Target, a HEPN domain-containing protein from the DPANN group: MKEIRIVLDRANELIKRADHMFYITYPLIKDNKLIITMAENISNGMSHAMDAILMYERLYKRISIYPEDFNVKMGIFRDSIAKRYNIEKEHINLIRDLKMFLEERKNSGAEFMKNDKYAFFNQKQELKSLGLDRIKQNLNMSKEFIRKVNGILTNVTTRF

Starting binder, a 64-residue minibinder: MSPKERAVLKAFIEEMDFLSDIENYLKGDKNPAHPERNKARIADVEKHMREAEADAIRKLRALS

Backbone model:
Amino acid sequence: MKEIRIVLDRANELIKRADHMFYITYPLIKDNKLIITMAENISNGMSHAMDAILMYERLYKRISIYPEDFNVKMGIFRDSIAKRYNIEKEHINLIRDLKMFLEERKNSGAEFMKNDKYAFFNQKQELKSLGLDRIKQNLNMSKEFIRKVNGILTNVTTRF
Amino acid sequence: MSPKERAVLKAFIEEMDFLSDIENYLKGDKNPAHPERNKARIADVEKHMREAEADAIRKLRALS
């Protein structure tokens, strides 16, 4: 239970950092590299929230032992957990899509930045982009997601 | 022009400006280290330009 709370607290912290960057830091500095930093905080925050639920479900043996591989964890989360807790498909898609975007970016050789947008070419030579408008949408969805996870796990953890 | 129509056009113009800058960068490389990769990238940028135009038209028609 303590380990689950630590992971969940980290998730909440990361989403708060992204929110602060979007509403306060980015308007003051206007550095397009912050788009990636916000995306990283949103992605890591949502992933830690997913991990907290996976750890809870594993603690009570509702799911099998699983490796730390992101794709395996996403499969379990989507197929075994999301229905039980009525988690929106759009939140699940965001976790996958944002993680994929950031992973593809790590291997890119060319980056482009202009007017609140960031873009790169992936290894298939496809242009991938993320702008401040999509960051706002992603941030709002991440706040909805983490509120739901906090509600689920707070009800359980406060009983102990 | 309504405020919503102006917002759609502004977003389209900004997207096309960004895509044009990327395309100009790629076309300006006269001796690319990877010519086929460079060609594929240009083609994908032009695909994004077509999609941006189609999206803007669709949004404007929905507002009329």

The site is a stretch of target strands, with Asn115 in a loop. It offers the hydrophobic Phe112, Met113, Ala119, Phe121 and Leu127, the positive Lys114 and Lys117, and the polar Gln125 and Glu126. Two binder helices lie against it. Below, residues numbered above 100 are the target's, and all others are the binder's.

All structures and outcomes here come from computation, not experiment. Each step is made on, and compared with, the template: the best design so far, initially the starting binder.

What happens when Glu15, on the first helix, changes to Arg?

Prediction: The design ranks lower. Glu15 forms a salt bridge with Lys117, whereas Arg15 finds no lasting contact. Reversing the charge probably turns attraction into repulsion.

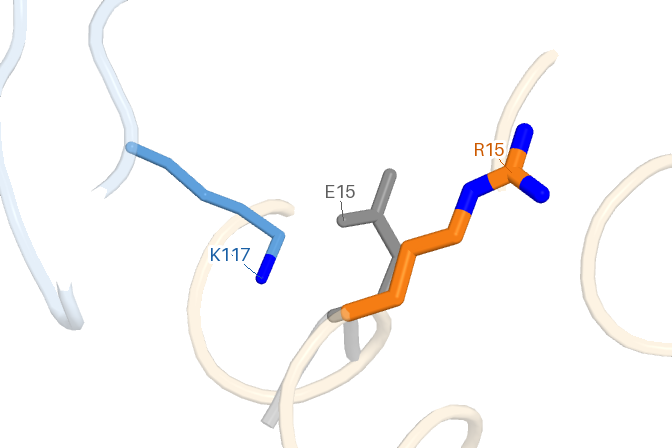
Glu15 to Arg near Lys117, with the old side chain gray, the new one orange and target residues blue. Throughout, dashed lines are the polar contacts of just the one model drawn; the discussion ignores those that don't recur across predictions.

How does Asp44 to Trp, on the second helix, fare?

Prediction: It comes out far behind. Asp44 rests against Glu126 and hydrogen-bonds to the backbone of Leu127. With Trp, the complex cannot be modelled reliably, perhaps because the large ring does not fit so close to the strand.

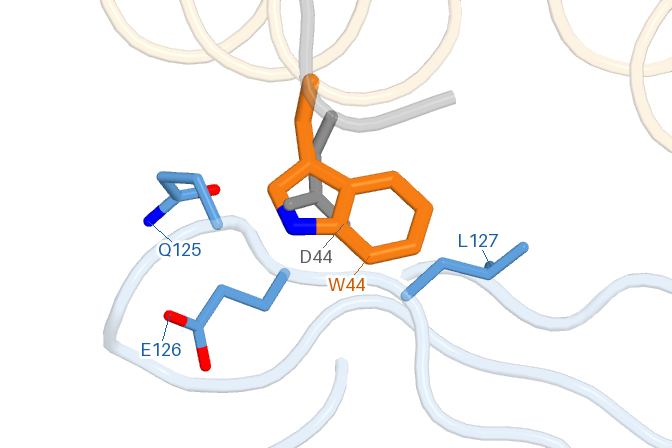
Asp44 to Trp beside Gln125, Glu126 and Leu127.

What about Glu15 to Pro together with Asp44 to Ser?

Prediction: The pair is predicted to weaken binding. Ser44 keeps the bond to the Leu127 backbone but leaves Glu126. Pro15 touches Lys117 without a salt bridge, and proline can also disturb a helix. This step alone cannot separate the replacements.

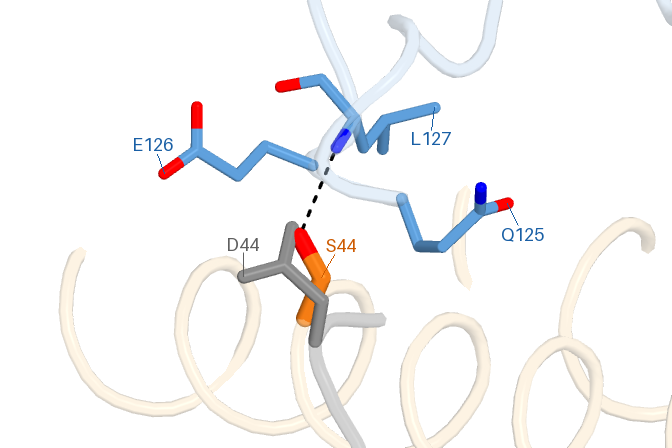
Asp44 to Ser with Gln125, Glu126 and Leu127.

What does Phe18 to Tyr do on the first helix?

Prediction: This design ranks far lower. Phe18 nestles among Phe112, Met113, Lys114, Lys117 and Ala119, but Tyr18 retains only Lys117. On the second helix, His48 also loses its packing and backbone hydrogen bond with Leu127. The added hydroxyl may not fit this largely nonpolar pocket, shifting the binder.

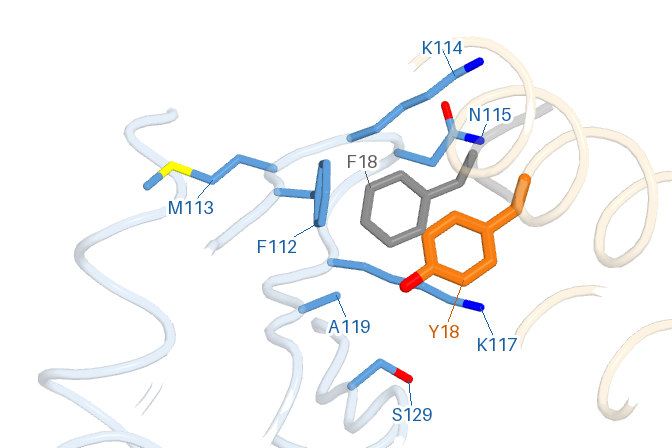
Phe18 to Tyr among Phe112, Met113, Lys114, Lys117 and Ala119.

And Arg37 to Asn, on the second helix?

Prediction: The ranking stays about level, and the template is kept. Both side chains lie against Gln125, so arginine's length and charge seem dispensable here. A new hydrogen bond from the Glu14 backbone to Asn115 brings no evident gain.

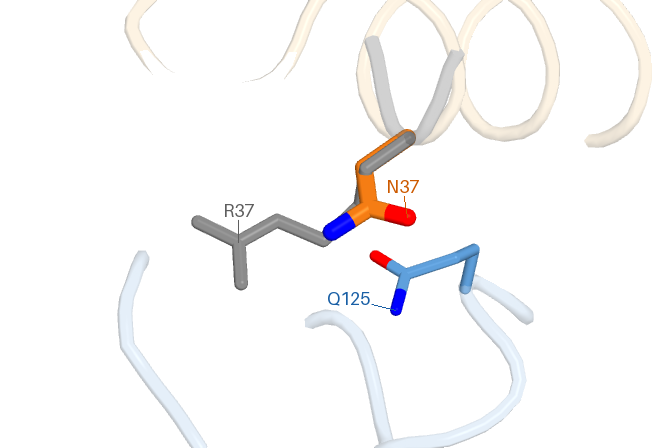
Arg37 to Asn next to Gln125.

Where do Arg41 to Ile and Asp44 to Ser leave the design?

Prediction: They leave it far behind, with no dependable binding arrangement. In the template, Arg41 reaches from the second helix to lie against Phe121 and Gln125, hydrogen-bonding to the latter. Isoleucine cannot make that bond, a plausible cost, although position 44 changes too.

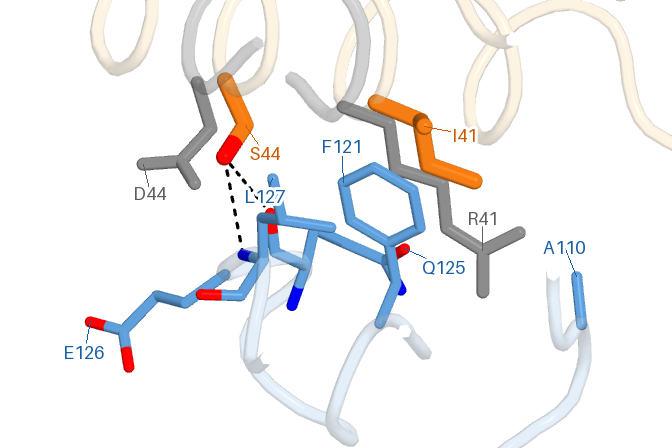
Arg41 to Ile and Asp44 to Ser near Phe121, Gln125, Glu126 and Leu127.

What follows from Phe18 to Leu with Asp44 to Gln?

Prediction: The design roughly ties with the template, which stays. Leu18 keeps Lys114 and Lys117 but gives up Phe112, Met113 and Ala119. Gln44 preserves the contacts of Asp44. Elsewhere, Glu14 gains packing and a backbone hydrogen bond with Asn115, and Asp17 settles against Lys114. Gains and losses may cancel.

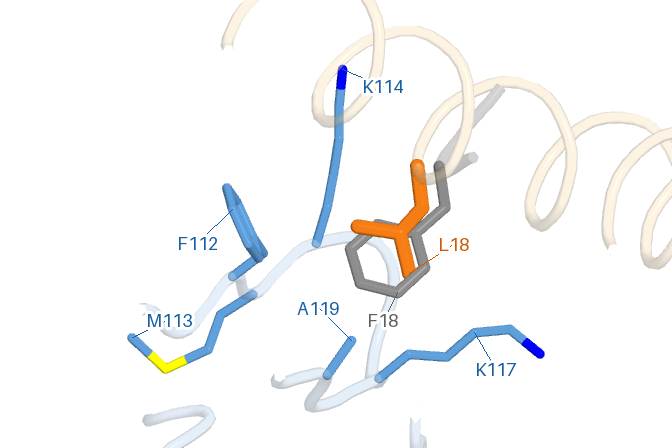
Phe18 to Leu facing Phe112, Met113, Lys114, Lys117 and Ala119.

How does Val45 to Ala, on the second helix, compare?

Prediction: It comes out behind. Val45 touches Phe121, while Ala45 has no persistent target contact. A lone methyl group is probably too short to cover the ring.

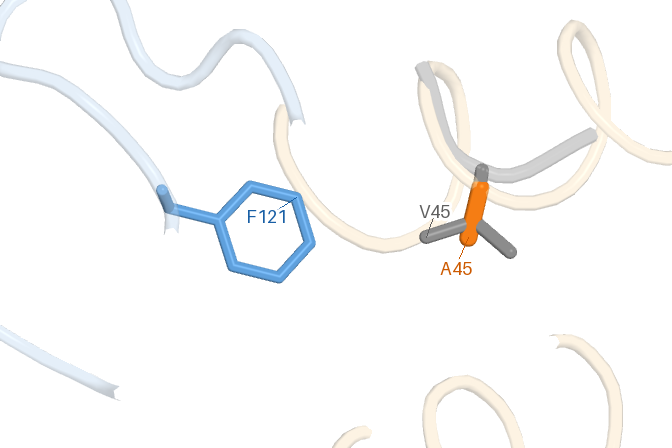
Val45 to Ala opposite Phe121.

What is the effect of Ile22 to Tyr, on the first helix?

Prediction: Modelled binding weakens greatly. Tyr22 keeps the contacts of Ile22 with Phe112, Phe121 and Leu127, adding Ala119 and a hydrogen bond to the Ala110 backbone. Asp21 gains Phe112, and Arg41 gains Gly109 and Ala110. However, Phe18 loses Met113, Asp44 loses Glu126, and His48 loses its bond to Leu127. The larger ring seems to win new contacts by displacing established ones.

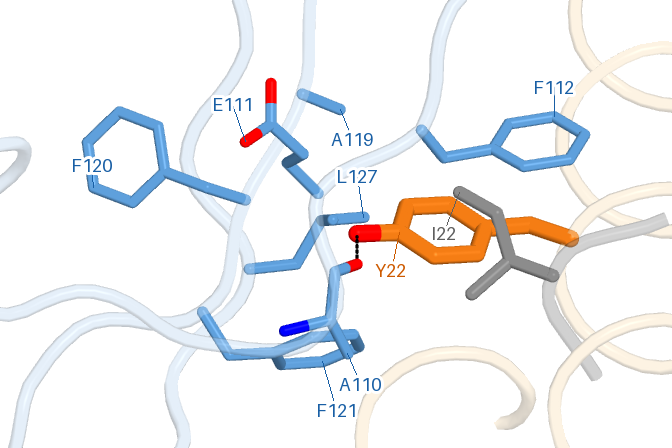
Ile22 to Tyr amid Ala110, Phe112, Ala119, Phe121 and Leu127.

What about Leu19 to Met on the first helix and Ala40 to Leu on the second?

Prediction: The result is essentially unchanged, and neither replacement is kept. Met19 leans on Leu127, which Leu19 only grazes, and Leu40 meets Gln125 as Ala40 does. Both appear to fit without adding much.

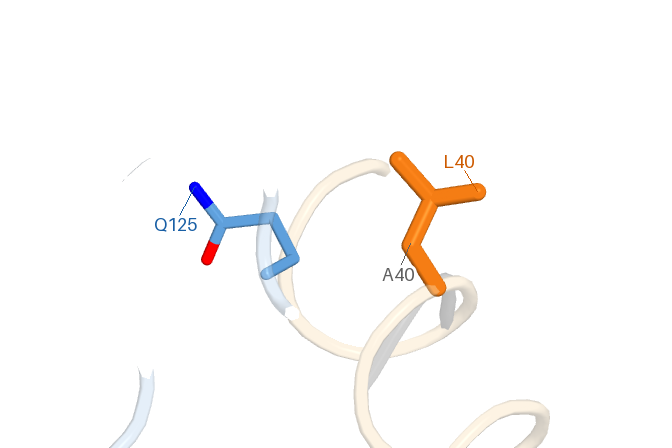
Ala40 to Leu alongside Gln125.

How do Leu19 to Trp and Leu26 to Phe, both on the first helix, perform?

Prediction: The pair ranks much lower, and its placement on the target is uncertain. In the template, Leu19 brushes Leu127 and Leu26 contacts Phe121. Either new ring, or both together, could crowd this hydrophobic patch.

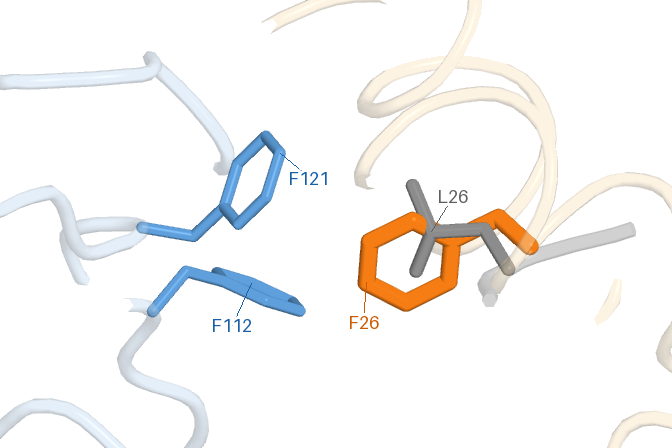
Leu26 to Phe near Phe112 and Phe121.

What does Asp44 to Ser do on its own?

Prediction: It comes out ahead and becomes the template. Ser44 touches Glu126 and bonds to the Leu127 backbone just as Asp44 does, so the contacts do not explain the gain. A small, neutral side chain may keep the bond while avoiding repulsion from Glu126. This result also points to Pro15 and Ile41 as the liabilities in the earlier Ser44 pairs.

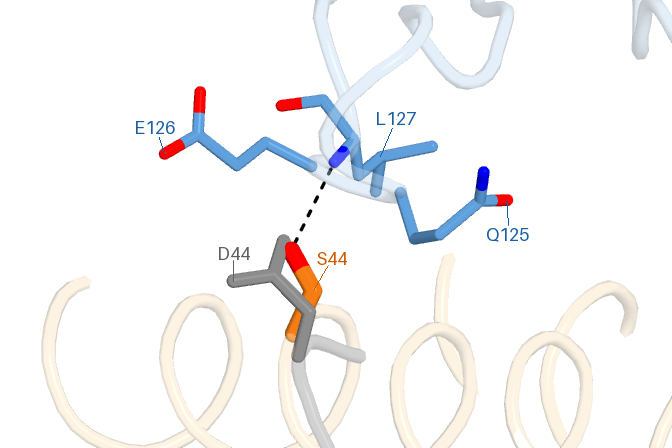
Asp44 to Ser against Gln125, Glu126 and Leu127.

On this template, what comes of Arg41 to Ile with Ser44 to Asn?

Prediction: The design falls far behind, again lacking a trustworthy model of the complex. Asparagine could in principle bond to the Leu127 backbone as serine does, but isoleucine cannot replace the bond from Arg41 to Gln125. Ile41 is the likelier cause, given the similar result with Ser44.

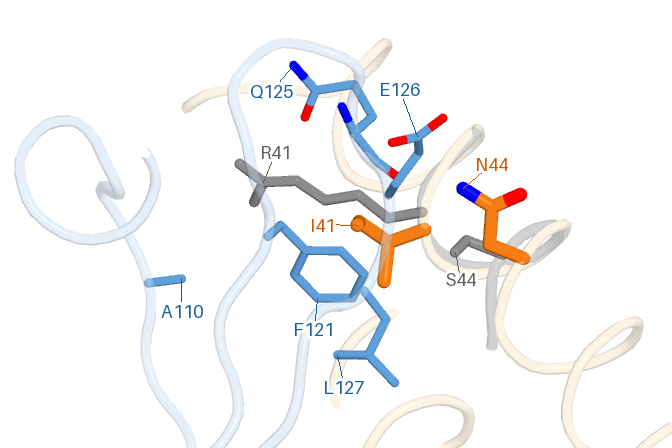
Arg41 to Ile and Ser44 to Asn, laid onto the template's pose near Phe121, Gln125, Glu126 and Leu127.

What happens with Asp17 to Trp and Tyr25 to Ile, on the first helix?

Prediction: Binding is expected to weaken. Asp17 makes a salt bridge with Lys114 and, in this template, a hydrogen bond to Asn115, while Trp17 holds on to nothing consistently. Ile25 still meets Phe112, as Tyr25 does, but Phe18 loses Met113 and Ile22 loses Leu127. The missing polar contacts may matter, though neither replacement is tested alone.

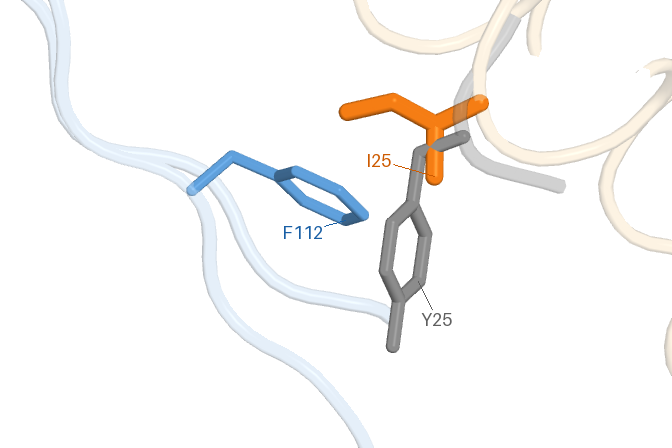
Tyr25 to Ile beside Phe112.

How does Phe18 to Asp turn out?

Prediction: It ranks far lower, with no clear way of sitting on the target. Although Lys114 and Lys117 are close, a short, charged side chain probably cannot replace the ring's nonpolar contacts with Phe112, Met113 and Ala119.

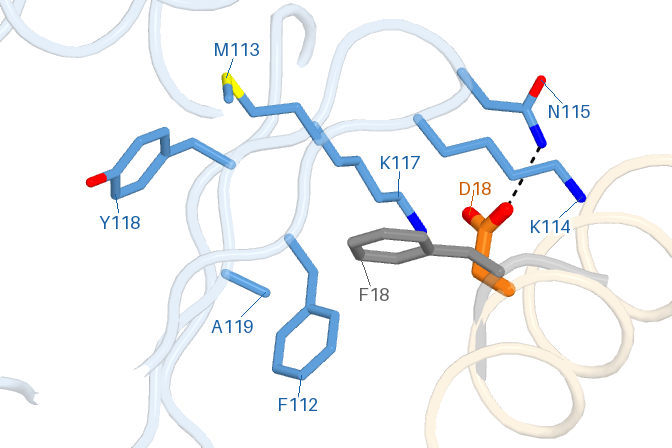
Phe18 to Asp among Phe112, Met113, Lys114, Lys117 and Ala119.

What about Leu26 to Phe with Met49 to Lys, on the second helix?

Prediction: The pair is predicted to strengthen binding, and both replacements are kept. Phe26 spans Phe112 and Phe121, where Leu26 reaches only Phe121. Neither Met49 nor Lys49 keeps in touch with the target, and Ser44 loses Glu126. Wider aromatic packing is a plausible explanation, but a contribution from Lys49 cannot be excluded. In hindsight, Trp19 looks the likelier problem in the earlier Phe26 pair.

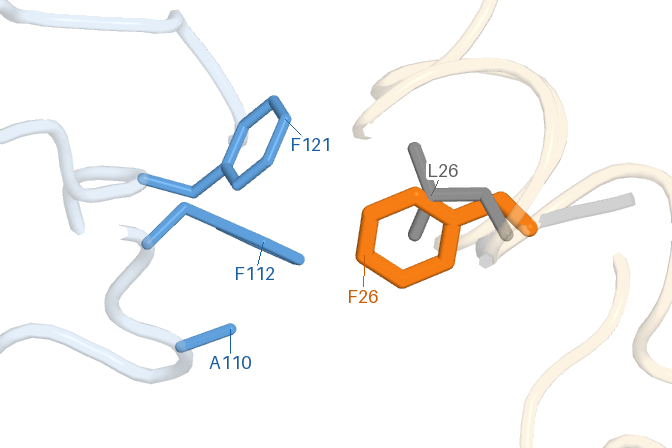
Leu26 to Phe with Ala110, Phe112 and Phe121.

The best design overall carries Leu26 to Phe, Asp44 to Ser and Met49 to Lys. It ranks far higher than the start, and its interface is predicted with confidence.

Final sequence: MSPKERAVLKAFIEEMDFLSDIENYFKGDKNPAHPERNKARIASVEKHKREAEADAIRKLRALS

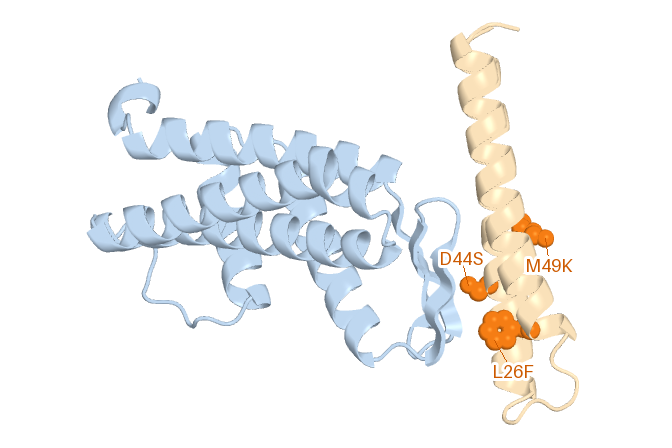
The final complex, with the target pale blue, the binder pale orange and the changed side chains as orange spheres.

What does this target want from a binder?

The predictions favor a closely fitted hydrophobic core: Phe18 in the pocket by Phe112, Met113 and Ala119, Ile22 against Phe112, Phe121 and Leu127, and Val45 on Phe121. Tyr25 covers Phe112, and Phe26, adopted together with Lys49, spans both target rings.

Around that core, they favor acidic side chains, with Glu15 facing Lys117 and Asp17 and Asp21 facing Lys114. On the second helix, they favor Arg41 bonding to Gln125, and the small, neutral Ser44 along with His48 bonding to the Leu127 backbone. Positions 37 and 40 appear more tolerant.

They argue against Arg or Pro at 15, Tyr or Asp at 18, Tyr at 22, Ile at 41, Trp at 44 and Ala at 45, and less certainly against Trp at 17 or 19.